The target was an FCP1 homology domain-containing protein from Candidatus Levybacteria.

Target sequence: MKYQKIILFDIDYTLFNTDVFKQTDLKKHSVYDEVNNVLKELGKVGILGIFSEGDLEFQKNKLFRTDIQKHFLKAHMHITEKKEKILKKVLRKYKDKKVFLIDDKLSILHLAKTISPSLFAIWVKRGMYAKNQKPIPEFKPDTEVENLKEIIPIILNS

Starting binder sequence: NRMAAIIEAMMRRIFEAIQRLERRKDELEAQEDTEATREEYDAIQRILFRLYRLHNRLLQALDALQ

The two are predicted to dock like this:
Amino acid sequence: MKYQKIILFDIDYTLFNTDVFKQTDLKKHSVYDEVNNVLKELGKVGILGIFSEGDLEFQKNKLFRTDIQKHFLKAHMHITEKKEKILKKVLRKYKDKKVFLIDDKLSILHLAKTISPSLFAIWVKRGMYAKNQKPIPEFKPDTEVENLKEIIPIILNS
Amino acid sequence: NRMAAIIEAMMRRIFEAIQRLERRKDELEAQEDTEATREEYDAIQRILFRLYRLHNRLLQALDALQ
Repeated sequence: MKYQKIILFDIDYTLFNTDVFKQTDLKKHSVYDEVNNVLKELGKVGILGIFSEGDLEFQKNKLFRTDIQKHFLKAHMHITEKKEKILKKVLRKYKDKKVFLIDDKLSILHLAKTISPSLFAIWVKRGMYAKNQKPIPEFKPDTEVENLKEIIPIILNS
Repeated sequence: NRMAAIIEAMMRRIFEAIQRLERRKDELEAQEDTEATREEYDAIQRILFRLYRLHNRLLQALDALQ
């Protein structure tokens, strides 16, 4: 069962508290309150991965300074300057697994479902991109959550 | 510490540049999607990635002084 699920997390506004980071002039690195427990529980039932947009070194430092890097093997860390360019390649790597994609940006979830209709798209409605998100015509993620605590029963029951 | 103060001043200037570029990026997202706006957006994004990396390296240097 663990080898059948891959759970891909965005970093900003999903694991990493980007608002606090911005409010402290990019100095304070923290994760949301539920993150440590969520990663521990989901690590029992699936492979945890990263799918994040940004400079490789900069984004990896967020995982290091918040002490959550230990949950992710390098092979499952996909950090790129443009998600759209590598998304198909990433999903092909996991073609034999049940993929859960957690992201605060609805457009990435839309593209992922277009490439792989069986992918489970979870929209985490947290931070400025989710707050300002306009509906995407004819697209609905598989579920919408306000925080990651809510994804535990969803993923466990799949 | 004089070195720490120099690093902090550099970080402040870089952060201000980041904020200006992020605002310009937001303005471009509100504009019509043209070849010109896409080119400017992509150029800003490349600069931002470098500035974020530089800011982080300065933060690491600052931490090492303490």

All structures and effects on binding were predicted computationally, not measured.

## Round 1: F15Q, Y52V and R53D

Together, F15Q, Y52V and R53D made predicted binding far weaker than for the starting design, which remained the reference. In the binder's first helix, Phe15 had lain against target Asp25 and Leu26. In its second, Tyr52 had contacted target Leu26 and Phe58, and Arg53 had formed a salt bridge with target Asp55.

The variant could not be placed reliably on the target. Removing two aromatic rings and putting a carboxylate near Asp55 were both plausible costs, but their effects could not be separated.

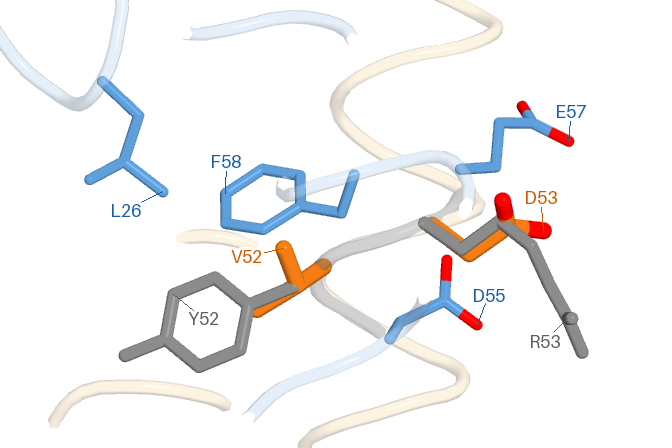
Y52V and R53D laid onto the earlier pose, with old side chains in gray, new ones in orange, and target Leu26, Asp55, Glu57 and Phe58 in blue. Only one of the repeated predictions is pictured each time, with dashes for its possible hydrogen bonds; the discussion ignores those that don't recur across predictions.

## Round 2: H55D

The single substitution H55D sharply decreased predicted affinity and was discarded. Binder His55, in the second helix, had rested against target Leu26; with aspartate there, no dependable binding geometry emerged. A carboxylate is costly to withdraw from water, so it probably suited this nonpolar neighbor poorly.

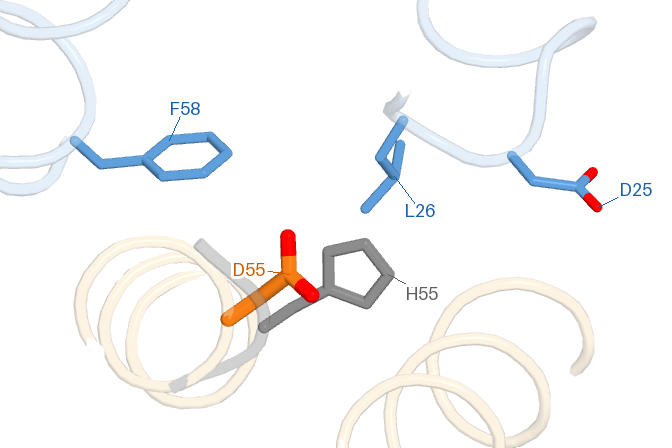
H55D with target Asp25, Leu26 and Phe58.

## Round 3: L59F

With L59F, the modelled interaction became stronger, and this variant became the reference. Leu59, in the binder's second helix, had only grazed target Leu26, His29 and Arg65, whereas Phe59 packed against target Lys27, His29 and Arg65. The larger ring apparently reached surface that leucine could not. Such polar residues can make good packing partners, since histidine and arginine have flat faces and lysine has a long hydrocarbon stem.

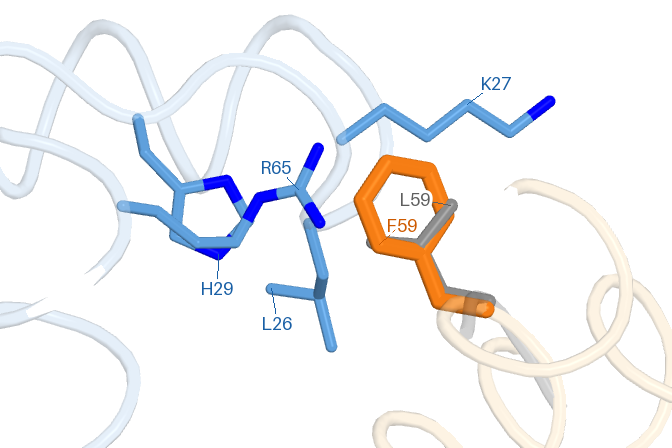
L59F with target Leu26, Lys27, His29 and Arg65.

## Round 4: Q19F, E35G and Y52Q

Combining Q19F, E35G and Y52Q made the design much less likely to bind, by the model, so the reference stood. Neither binder Gln19 nor Glu35 had made a consistent target contact, while Tyr52 had met target Leu26 and Phe58. The variant's placement was uncertain. Losing the tyrosine ring, adding bulk to the first helix or loosening the second with glycine could each have contributed.

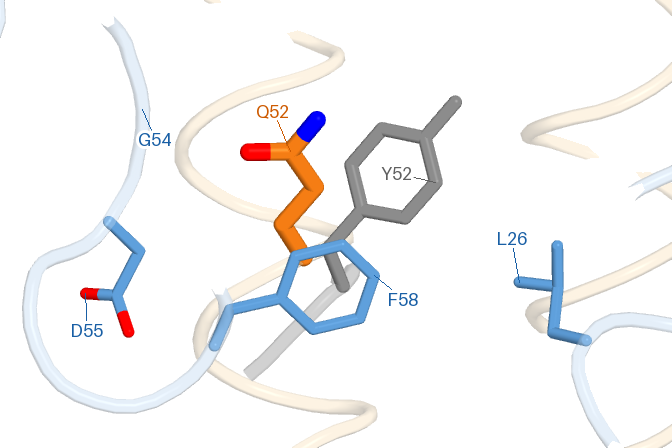
Y52Q with target Leu26, Gly54, Asp55 and Phe58.

## Round 5: N56E and F59I

The pair N56E and F59I was expected to reduce affinity greatly and was not kept. Binder Asn56 had contacted target Phe58 and hydrogen-bonded to target Asn61, while Phe59, a turn along the helix, had covered target Lys27, His29 and Arg65. No reliable complex was obtained. The new glutamate may have been repelled by nearby target Glu57, although the lost ring could also have mattered.

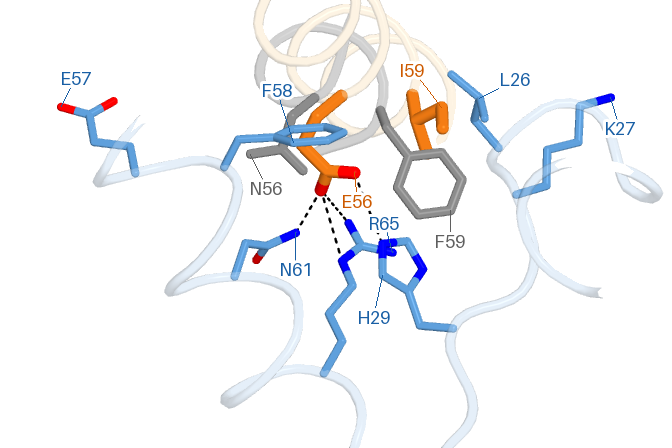
N56E and F59I with target Lys27, His29, Glu57, Phe58, Asn61 and Arg65.

## Round 6: F15A and Y52Q

F15A and Y52Q together increased predicted affinity, and both were carried forward. Binder Gln52 gave up tyrosine's contact with target Leu26, but stayed against Phe58 and formed a hydrogen bond to the backbone of target Asp55. Binder Ala15 still touched target Leu26, though no longer Asp25.

The interface also shifted elsewhere. Binder Ile18 reached target Leu26, and Gln19 met target Lys22 and hydrogen-bonded to its backbone. In exchange, binder His55 left target Leu26, Asn56 lost its hydrogen bond to target Asn61, and Arg57 lost its salt bridge to target Glu57. Removing two bulky rings may have let the first helix settle differently. Y52Q had also been present in round 4, so its accompanying substitutions evidently mattered.

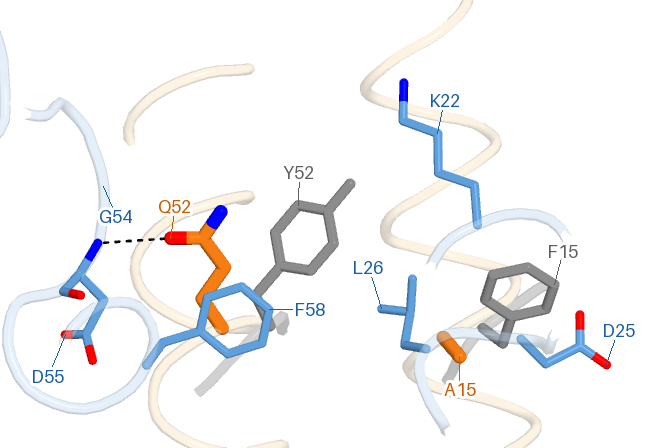
Y52Q and F15A with target Lys22, Asp25, Leu26, Gly54, Asp55 and Phe58.

## Round 7: Q19F, Q45K and Q60L

After Q19F, Q45K and Q60L, predicted binding was stronger, and all three entered the reference. Binder Phe19 gave up the hydrogen bond to the target backbone but spread across Lys22, Asp25 and Leu26. In the binder's second helix, Lys45 formed a salt bridge with target Glu53, which glutamine had only brushed. Leu60, like Gln60 before it, scarcely reached target Asn61.

Binder His55 moved from target Phe58 back to Leu26, and Asn56 regained its hydrogen bond to target Asn61, although binder Lys25 now approached the like charge of target Lys105. The new packing and salt bridge were plausible sources of the gain, but neither was tested alone. Since the reference now held both Q19F and Y52Q, the loss in round 4 probably involved Gly35 or the continued presence of bulky Phe15.

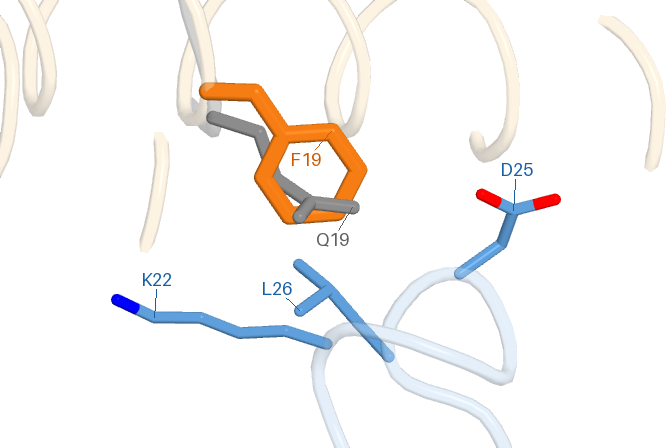
Q19F with target Lys22, Asp25 and Leu26.

## Round 8: H55R

H55R made the modelled interaction far weaker and was rejected. Binder His55 had lain against target Leu26, and the arginine variant had no well-defined position on the target. Both a negative and a positive side chain had now fared badly here, suggesting that the site tolerated a full charge poorly. Arginine's length may have added to the difficulty.

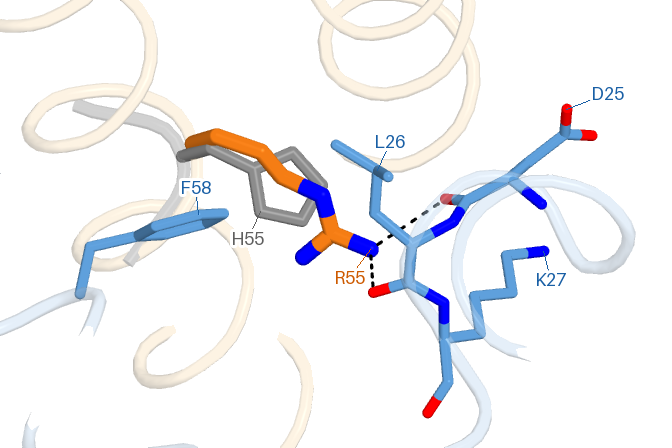
H55R with target Asp25, Leu26, Lys27 and Phe58.

## Round 9: F49M

F49M left predicted affinity essentially unchanged, and the reference kept Phe49. Methionine at this second-helix position preserved the contacts with target Gly54 and Glu81 and added Asp55, while binder Ile18 slipped off target Leu26. A flexible nonpolar chain seemed an adequate replacement for the ring.

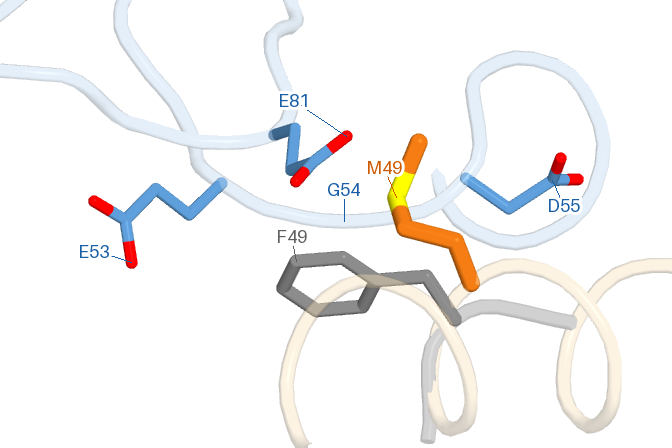
F49M with target Glu53, Gly54, Asp55 and Glu81.

## Round 10: R12K and H55F

With R12K and H55F, predicted binding stayed about the same, and neither was adopted. In the binder's first helix, Lys12 formed a salt bridge with target Asp25, whereas Arg12 had lacked a regular partner; Ala15 also reached that aspartate. Binder Phe55 lay against target Leu26 as histidine had, consistent with a site that accepted uncharged rings. The contacts did not explain why the added salt bridge brought no net gain.

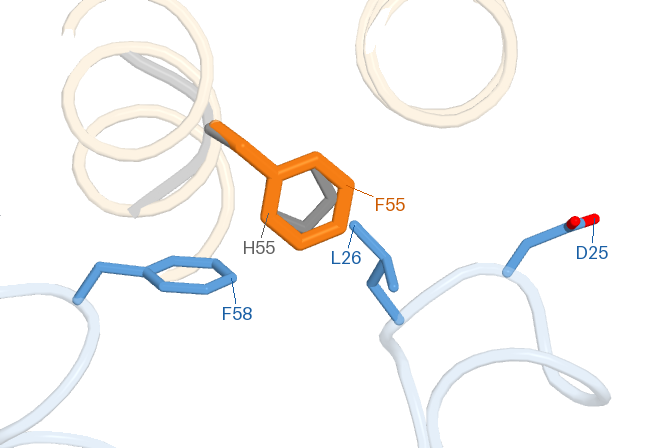
H55F with target Asp25, Leu26 and Phe58.

## Round 11: R53L and D63T

R53L with D63T caused a large decrease in predicted affinity, leaving the reference in place. Binder Arg53 had paired with target Asp55, and binder Asp63 with target Arg65. Neither neutral replacement could form a salt bridge, and the model found no trustworthy arrangement of the complex. At least one of these second-helix charges was probably important, but the round did not show which.

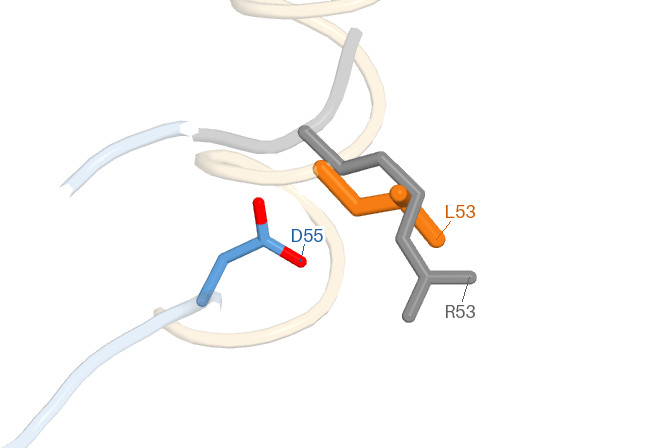
R53L with target Asp55.

## Round 12: Q52P and L60R

The variant carrying Q52P and L60R was far less likely to bind, by the model, and was set aside. Binder Gln52 had hydrogen-bonded to the backbone of target Asp55 and contacted Phe58, whereas Leu60 had hardly engaged the target. With no clear bound structure, the cause could only be inferred. Proline was the likelier culprit, because it lacks glutamine's side-chain amide and disrupts the backbone hydrogen bonding of a helix.

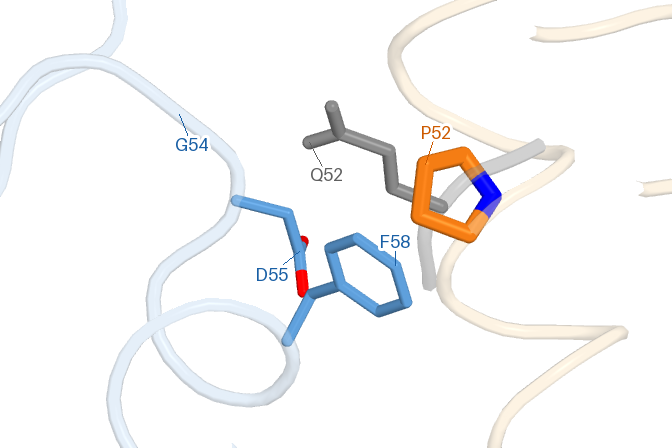
Q52P with target Gly54, Asp55 and Phe58.

## Round 13: R12K and K25R

R12K and K25R made no appreciable difference to the modelled interaction and were not retained. Binder Lys12 again paired with target Asp25. Farther along the first helix, Arg25 kept lysine's hydrogen bond to target Tyr129 without the close approach to target Lys105. Both changes looked electrostatically helpful, but water may have screened these charges enough to make them unimportant.

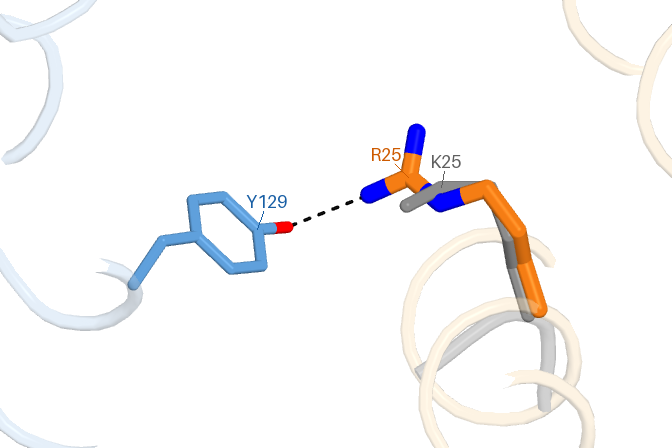
K25R with target Tyr129.

## Round 14: H55F and D63E

When H55F was paired with D63E, predicted affinity held roughly steady, and the reference was unchanged. Binder Phe55 again contacted target Leu26, and Glu63 preserved the salt bridge to target Arg65. Binder Ile18 lost contact with target Leu26, and Phe19 with target Asp25. At position 63, the exact length of the acidic side chain appeared to matter little.

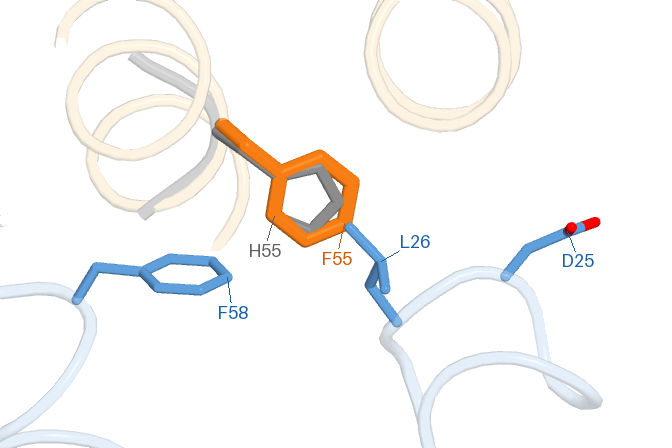
H55F with target Asp25, Leu26 and Phe58.

## Round 15: F49A

F49A was expected neither to enhance nor to reduce affinity appreciably, so Phe49 stayed. Binder Ala49 touched target Asp55 and Glu81 instead of Gly54 and Glu81. Nearby, binder Lys45 gained packing against target Glu53 and Lys82 and a salt bridge to Glu84, while Ile18 left target Leu26 and Phe19 left target Asp25. The ring seemed dispensable, perhaps because the lysine's new contacts compensated.

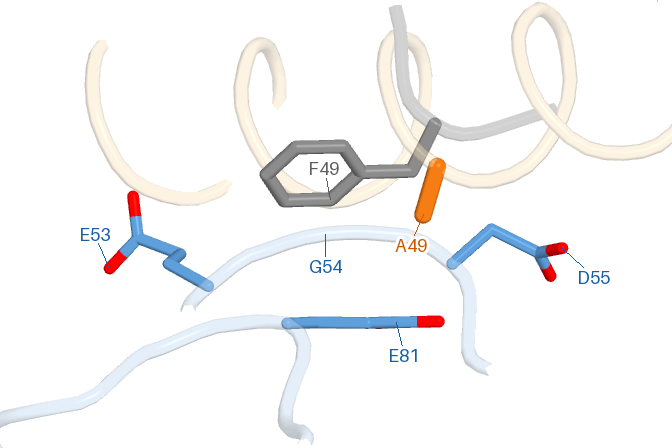
F49A with target Glu53, Gly54, Asp55 and Glu81.

## Round 16: N56A and F59I

N56A and F59I gave predicted binding comparable to that of the reference, which was retained. Binder Ala56 contacted target Glu57 and Phe58, and a backbone hydrogen bond maintained the link to target Asn61. Binder Ile59 kept target Arg65 but lost His29. Meanwhile, binder His55 reached target Phe58, and Arg57 paired with target Glu57.

F59I had also appeared in round 5, so the contrast pointed toward Glu56 as the earlier liability. That inference was tentative, because the reference had changed in between.

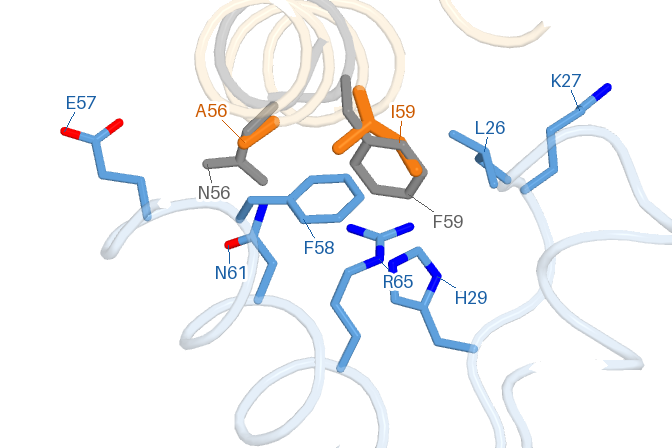
F59I and N56A with target His29, Glu57, Phe58, Asn61 and Arg65.

## The resulting design

The best design was the reference established in round 7, carrying F15A, Q19F, Q45K, Y52Q, L59F and Q60L. Its predicted binding was far stronger than that of the starting design, and its interface was modelled with confidence.

Final binder sequence: NRMAAIIEAMMRRIAEAIFRLERRKDELEAQEDTEATREEYDAIKRILFRLQRLHNRLFLALDALQ

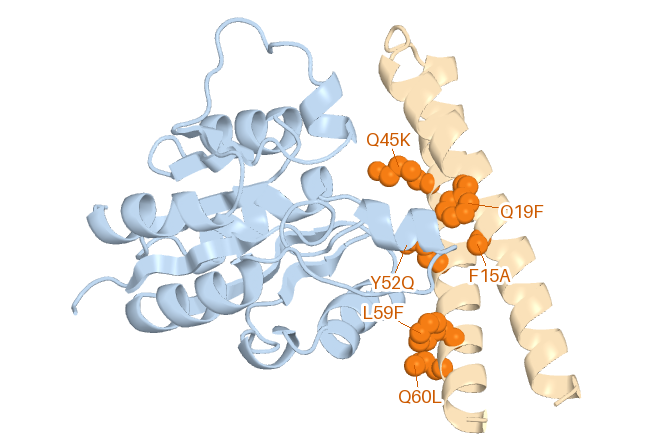
The final complex, with the target in pale blue, the binder in pale orange and side chains that differ from the start as orange spheres.

## What the predictions favored

The predictions favored uncharged cover for target Leu26, supplied by binder Ala15, Ile18, Phe19 and a histidine or phenylalanine at position 55. Beside target Phe58, they favored neutral residues at binder positions 52 and 56, with Gln52 hydrogen-bonding to the target backbone and either asparagine or alanine at 56. Phenylalanine at 59, against target His29 and Arg65, gave the only gain traced to a single substitution, although isoleucine was tolerated alongside Ala56.

Around this packing, the favored design carried complementary charges: binder Lys45 for target Glu53, Arg53 for target Asp55, and an acidic residue at 63 for target Arg65. Binder Glu22 also paired with target Lys22, and binder Lys25 and Asp26 hydrogen-bonded to target Tyr129, but the value of those contacts was not tested. Position 49 accepted phenylalanine, methionine or alanine.

The clearest feature to avoid was a charged side chain at binder position 55. Combined substitutions also argued, less directly, against glutamate at 56, proline or glycine within the second helix, and removing the charges at 53 and 63 together. Extra salt bridges did not reliably increase predicted affinity.